User: The target is 16S rRNA aminocarboxypropyltransferase from Pyrodictium sp., or possibly one domain of it: MKIYAMYFRHDDPRKNTLAKLARHDIVKIVYRMPTNIVVLDPLTHYPLSPLDRNIIANRGLGLIDCSWKKVWQVYGKLKVGIRRRLPVLFAANPINYAKPYILSSAEAIAAALYITGFRKEAHKILSLFKWGHTFFELNADLLNAYSKAKTVNDLIAIECEIVEKIAGEKLECKIETLASIVQKIARASLA

The starting minibinder is: MFEKILENLSKGFWFYKALIILKKIARLMKKHKDDPKARKKLEQLYKKLKKLFKEFKKSKSKPTKSKQKKAKEIYEKVLKFE

Predicted complex (target, then binder):
């Protein structure tokens, strides 16, 4: 499994989850992202799904670690790779406790691997963190459901159902609607 | 419309996560059944979080910053027993 990351050092490297993965040789820090891999991007519309498995297995997975304050600037300039956003998941790291969609880099990588069928690798990555086991406990039903989606529309329906249940509101269950919710949450995190 | 959804989503996230952590504390009390000090501390954390969970479930708004901090501190203490 090839995992690449661009690290913008917007935080303390000793506390950064991506930096920890790099120190354990799980992730390769790069200055230029390979052009033909899946790259996690919270601002893109198209969700990650099991359909991305073969690209990740054969070419790799990429992540761009930057602060949420800089997310619009960074992702606006860096257009490389096959962009995918994660569906709704709940952070286990203490910093982002109870913030929907806002995951640490390690959680994002582990979620992507789990959803695309690399469950053992996902567990190995998060075993480096005290809260890593809790991430899987918190998201077990969601991760299992996402990993079984046969189409992007199936994945969106799963995501939409949980968002509706938590919000107590009906949504128009389309890719664009859920992507808009993610972008609004990201903007709210700046305040 | 989106503001209401975002507010309700944020509120719901707090009480669902509290529920999962309550279940985790119960499991940890069982794991540490032969350590009375650990079990007693976990029981205290359970009672505190259960009170917050009931408040999160009933509230029409996002928890106060004080209650957010309290929930995070309970969670961090629970992680020490893992």
């Amino acid at each position: 499994m090839k995992i690449y990351a661009m690290y913008f050092r917007h935080d303390d490297p000793r506390k950064n989850t991506l930096a920890k993965l790099a120190r354990h040789d799980i992730v390769k820090i790069v200055y230029r992202m390979p052009t033909n891999i899946v790259v996690l991007d919270p601002l893109t519309h198209y969700p990650l799904s099991p359909l991305d498995r073969n690209i990740i297995a054969n070419r790799g997975l990429g992540l761009i670690d930057c602060s949420w304050k800089k997310v619009w600037q960074v992702y606006g300039k860096l257009k490389v790779g096959i962009r995918r956003r994660l569906p709704v998941l709940f952070a286990a790291n203490p910093i982002n406790y109870a913030k929907p969609y806002i995951l640490s880099s390690a959680e994002a990588i582990a979620a992507a691997l789990y959803i695309t069928g690399f469950r053992k690798e996902a567990h190995k990555i998060l075993s480096l963190f005290k809260w890593g086991h809790t991430f899987f406990e918190l998201n077990a039903d969601l991760l299992n459901a996402y990993s079984k989606a046969k189409t992007v529309n199936d994945l969106i329906a799963i995501e939409c159902e949980i968002v509706e249940k938590i919000a107590g509101e009906k949504l128009e269950c389309k890719i664009e609607t859920l992507a808009s919710i993610v972008q609004k949450i990201a903007r709210a995190s700046l305040a | 419309m989106f503001e209401k959804i975002l507010e309700n989503l944020s509120k719901g996230f707090w009480f669902y996560k509290a529920l999962i952590i309550l279940k985790k504390i119960a499991r940890l009390m069982k794991k540490h059944k032969d350590d009375p000090k650990a079990r007693k501390k976990l029981e205290q954390l359970y009672k505190k979080l259960k009170k917050l969970f009931k408040e999160f479930k009933k509230s029409k708004s996002k928890p106060t910053k004080s209650k957010q901090k309290k929930a995070k501190e309970i969670y961090e203490k629970v992680l020490k027993f893992e």

Where do they meet?

Expert: Every structure and outcome here is calculated, not observed. Binder helices 2 and 4 cover the target's F90 to P100 loop and the helical stretch from W131 to L138. Binder helix 1 lies against the target's C-terminal region, from I166 to I185.

User: What does K24->L do in binder helix 2?

Expert: It is predicted to be harmless, with no gain either. Lysine hydrogen-bonds to target T134 and forms a salt bridge with E137, while leucine hardly reaches them. Those exchanges seem dispensable, and the starting design remains the running best.

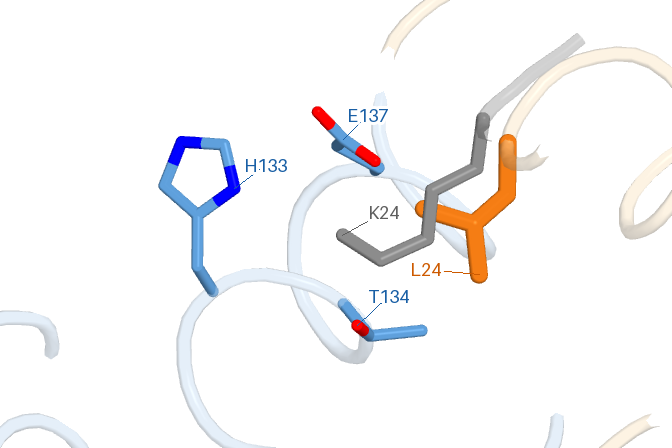
K24->L beside target H133, T134 and E137, with the old side chain gray, the new one orange and target residues blue. Dashes in these pictures mark polar contacts in a single prediction; the text follows the consensus of the predictions, so the two can differ.

User: And K24->N?

Expert: This variant comes out level, so it is not kept. Asparagine retains the hydrogen bond to target T134 without the salt bridge, again suggesting that the charge is optional.

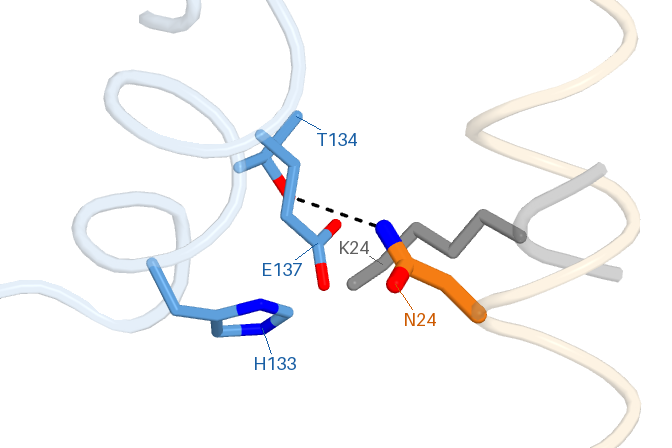
K24->N with target H133, T134 and E137.

User: What about K17->A, also in helix 2?

Expert: It comes out far ahead in the prediction and becomes the running best. Lysine hydrogen-bonds to the backbone of target A91 and lies against Y97, A98 and L138. Alanine touches just Y97, adding a hydrogen bond through its own backbone, and binder I21 now reaches Y97 too. Removing a long, charged side chain from this largely nonpolar spot probably lets the helix settle.

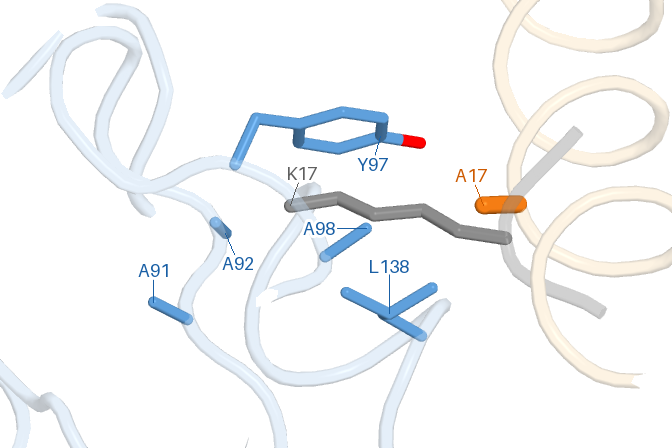
K17->A among target A91, A92, Y97, A98 and L138.

User: How does E82->A fare at the binder's C-terminus?

Expert: Predicted binding is essentially unchanged, and E82 stays. Glutamate rests against target K130, which alanine only grazes, so this contact appears to contribute little.

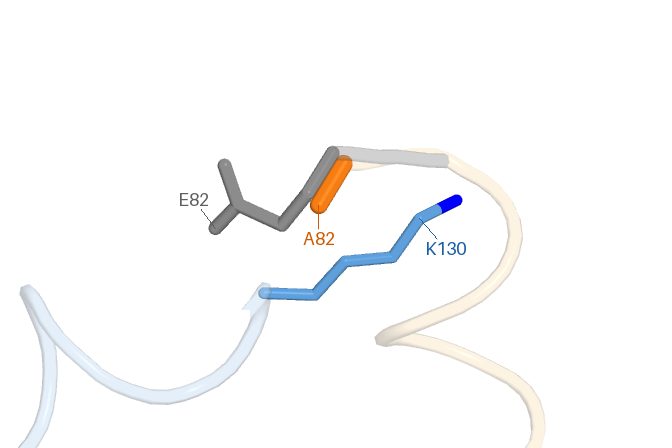
E82->A near target K130.

User: What happens with W14->N in helix 2?

Expert: The variant is predicted to bind much more weakly. Tryptophan covers target Y97 and A98, whereas asparagine finds no lasting contact. Binder K72 also loses its hydrogen bond to the target's I95 backbone. The loop seems to need the broad indole surface.

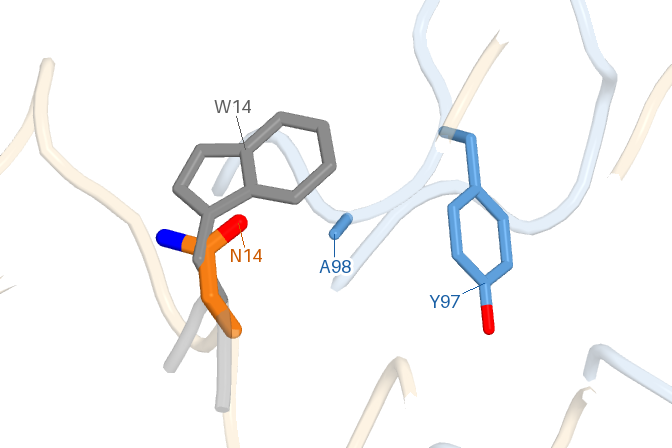
W14->N beside target Y97 and A98.

User: What about F13->A in helix 2 together with Y75->T in helix 4?

Expert: The pair is predicted to be harmful. Alanine keeps target F90 and picks up P100, but gives up A98 and L138. Threonine hydrogen-bonds to target Y97, yet loses tyrosine's bond to the A92 backbone and its contacts with P94 and T134. Both side chains shrink, and either could be responsible.

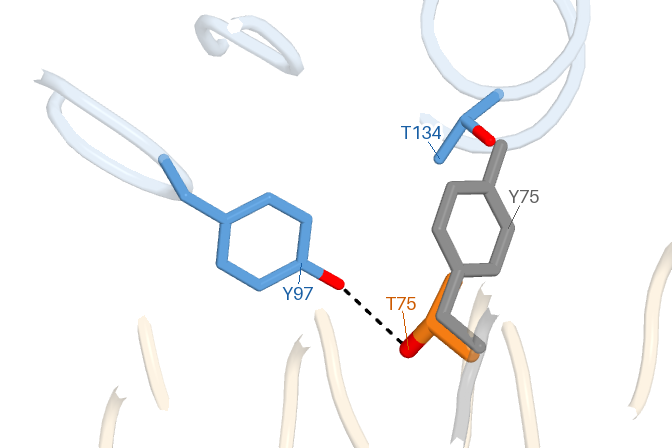
Y75->T with target Y97 and T134, the old binder overlaid on the new pose.

User: And Y75->W with E82->R?

Expert: This variant falls far behind in the prediction. Tryptophan still touches target Y97 and T134 but loses P94 and the A92 hydrogen bond. Arginine leaves target K130, perhaps through charge repulsion. Since E82 tolerates alanine, the bulkier ring is a plausible culprit, though the effects are not separated.

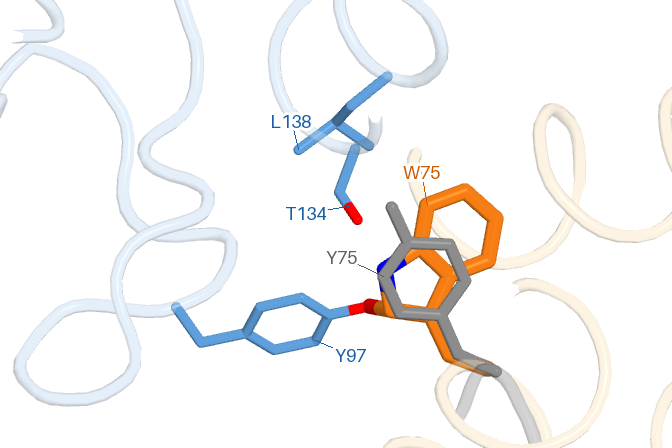
Y75->W with target Y97, T134 and L138, the old binder overlaid on the new pose.

User: What does Y75->F do alone?

Expert: It is predicted to weaken binding. Phenylalanine keeps target P94, Y97 and T134 and adds W131, but has no hydroxyl for the A92 backbone. That hydrogen bond seems to matter beyond the ring's packing.

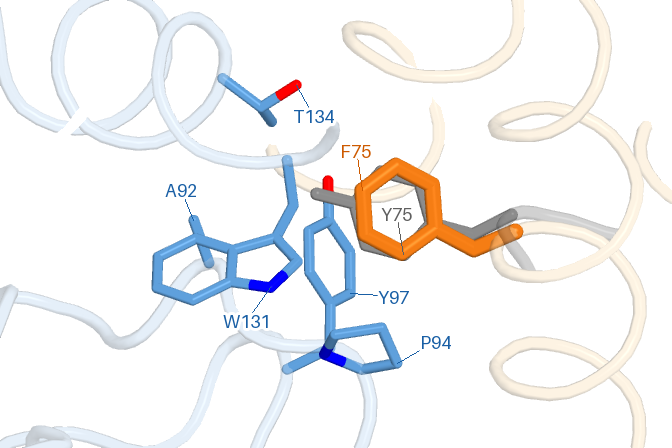
Y75->F among target A92, P94, Y97, W131 and T134.

User: How about L9->V in helix 1 with Y16->L in helix 2?

Expert: Together they come out behind in the prediction. Valine keeps target I166 and gains P100, but loses V163 and a backbone hydrogen bond with I166. Leucine at 16 still touches target L138 but cannot make tyrosine's bond to the E137 backbone. Either loss might explain the result.

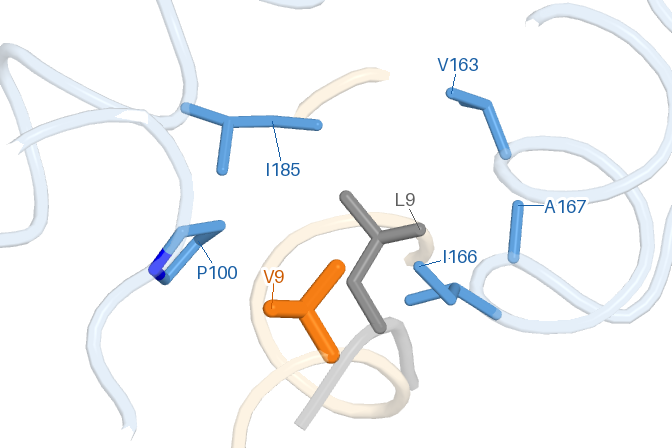
L9->V with target P100, V163, I166, A167 and I185.

User: What comes of F13->I with I20->V, both in helix 2?

Expert: The variant is predicted to bind more tightly and becomes the running best, retaining A17. Isoleucine at 13 keeps target F90 and A98 and trades L138 for P100 and I166. Valine at 20 preserves the contacts with E137 and L138. The binder also shifts, moving its F2 from target K184 onto L142, A145 and I158. That nonpolar patch may account for the gain, but neither substitution can be credited alone.

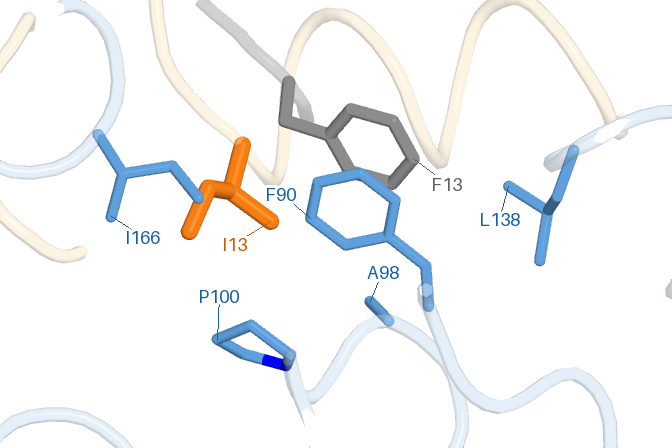
F13->I among target F90, A98, P100, L138 and I166.

User: What does L9->F do on that background?

Expert: It is predicted to be harmful. Leucine sits against target F90 and I162. Phenylalanine keeps F90 and reaches P100, V163, I166 and I185, but both it and binder L6 lose I162, and L6 also leaves K165. The larger ring may gain its contacts at the expense of helix 1's fit.

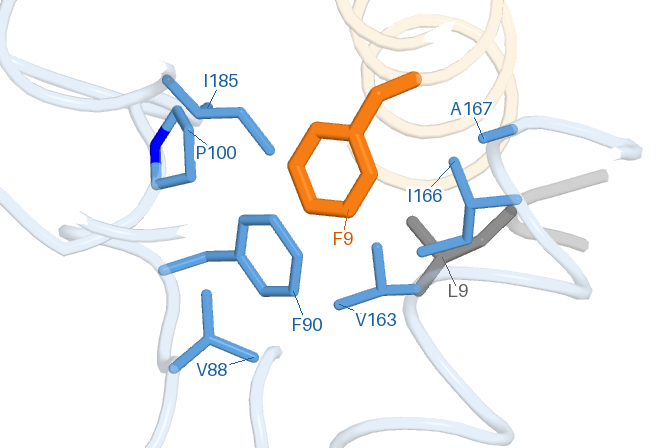
L9->F with target V88, F90, P100, V163, I166, A167 and I185, the old binder overlaid on the new pose.

User: And I13->W with E76->K in helix 4?

Expert: Weaker binding is predicted. Tryptophan exchanges target A98 and P100 for L138 and L142, while position 76 touches P94 with either charge. The binder shifts, and its F2 leaves the nonpolar patch for T177 and K184. Bulk at 13 could drive this, although the charge reversal may contribute.

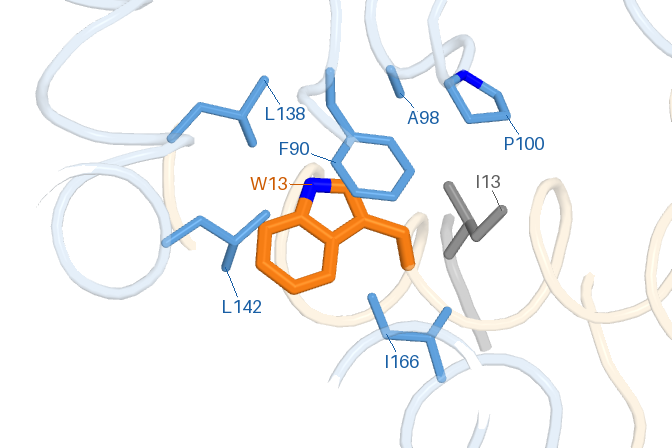
I13->W among target F90, A98, P100, L138, L142 and I166.

User: What about I21->M in helix 2?

Expert: The prediction puts it far behind. Both side chains lie against target Y97, so the local contacts do not explain the drop. The binder does move, however, taking F2 from target L142, A145 and I158 to T177, S180 and I181. The stiffer, branched isoleucine may help hold the pose.

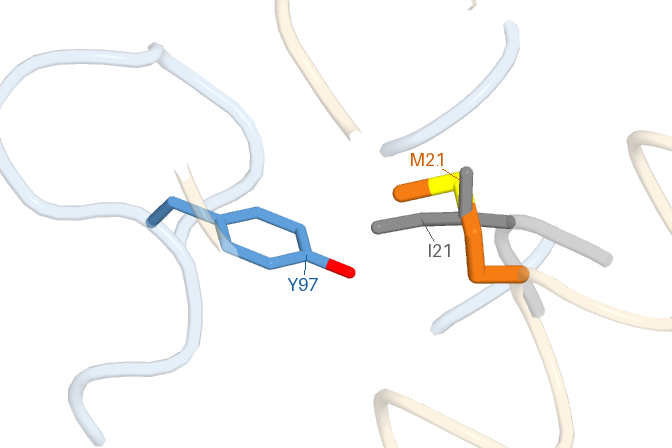
I21->M beside target Y97.

User: How do M1->L at the N-terminus and K72->R in helix 4 fare?

Expert: They are predicted to be harmless but no improvement, and are not kept. Either residue at position 1 only brushes target D141. Lysine at 72 hydrogen-bonds to the I95 backbone, near the like-charged K99. Arginine bonds to the Y97 backbone instead and rests against Y97 and K99, apparently an even trade.

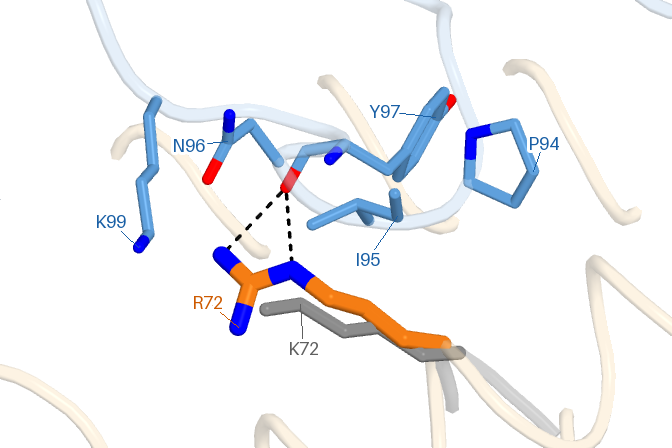
K72->R with target P94, I95, N96, Y97 and K99.

User: What about W14->L with L79->Q in helix 4?

Expert: This pair is predicted to be very harmful. Leucine at 14 loses target Y97 and A98, while glutamine at 79 still touches W131. The resemblance to W14->N points toward the missing tryptophan, though the polar glutamine may add a cost.

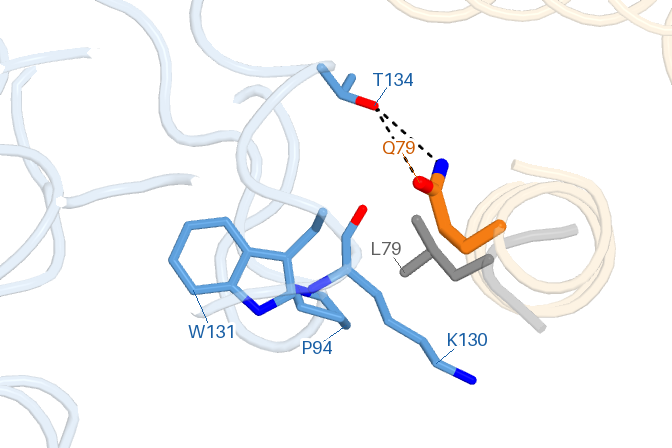
L79->Q with target P94, K130, W131 and T134.

User: And Y75->F, now alongside I13 and V20?

Expert: It comes out far behind in the prediction. In this pose, tyrosine hydrogen-bonds to both the target's A92 backbone and T134. Phenylalanine makes neither bond, despite gaining W131. Losing two bonds may explain why the penalty is larger than before.

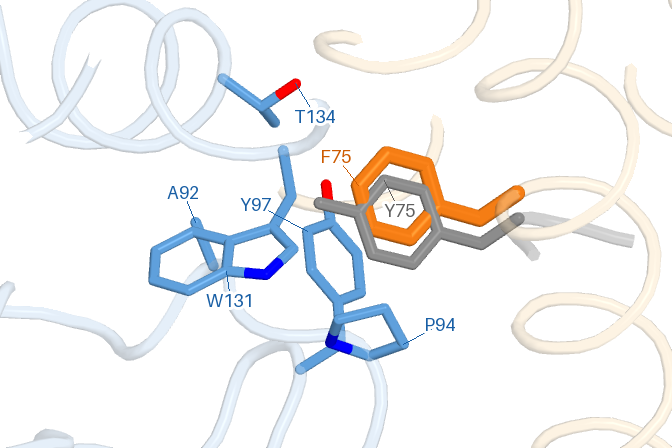
Y75->F with target A92, P94, Y97, W131 and T134.

User: Which design is best overall?

Expert: The one carrying K17->A, F13->I and I20->V, which has a confidently modelled interface and is predicted to bind far more tightly than the start.

Its sequence is: MFEKILENLSKGIWFYAALVILKKIARLMKKHKDDPKARKKLEQLYKKLKKLFKEFKKSKSKPTKSKQKKAKEIYEKVLKFE

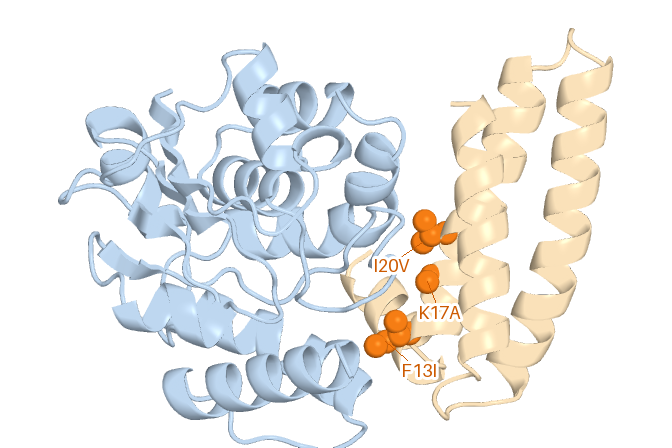
The final complex, with the target pale blue, the binder pale orange and side chains that differ from the start as orange spheres.

User: What does this target want from a binder?

Expert: The predictions favor a close fit around target Y97: a broad tryptophan at binder position 14, a small alanine at 17, isoleucine at 21, and tyrosine at 75, its hydroxyl available to target A92 and T134. They also favor medium-sized aliphatic residues at 9, 13 and 20, in a pose that seats binder F2 against target L142, A145 and I158. Positions 1, 24, 72 and 82 tolerate the substitutions tried.

They argue against lysine at 17, methionine at 21, shrinking W14, removing the Y75 hydroxyl, and bulky rings at 9 and probably 13. Touching more target residues does not by itself improve predicted binding.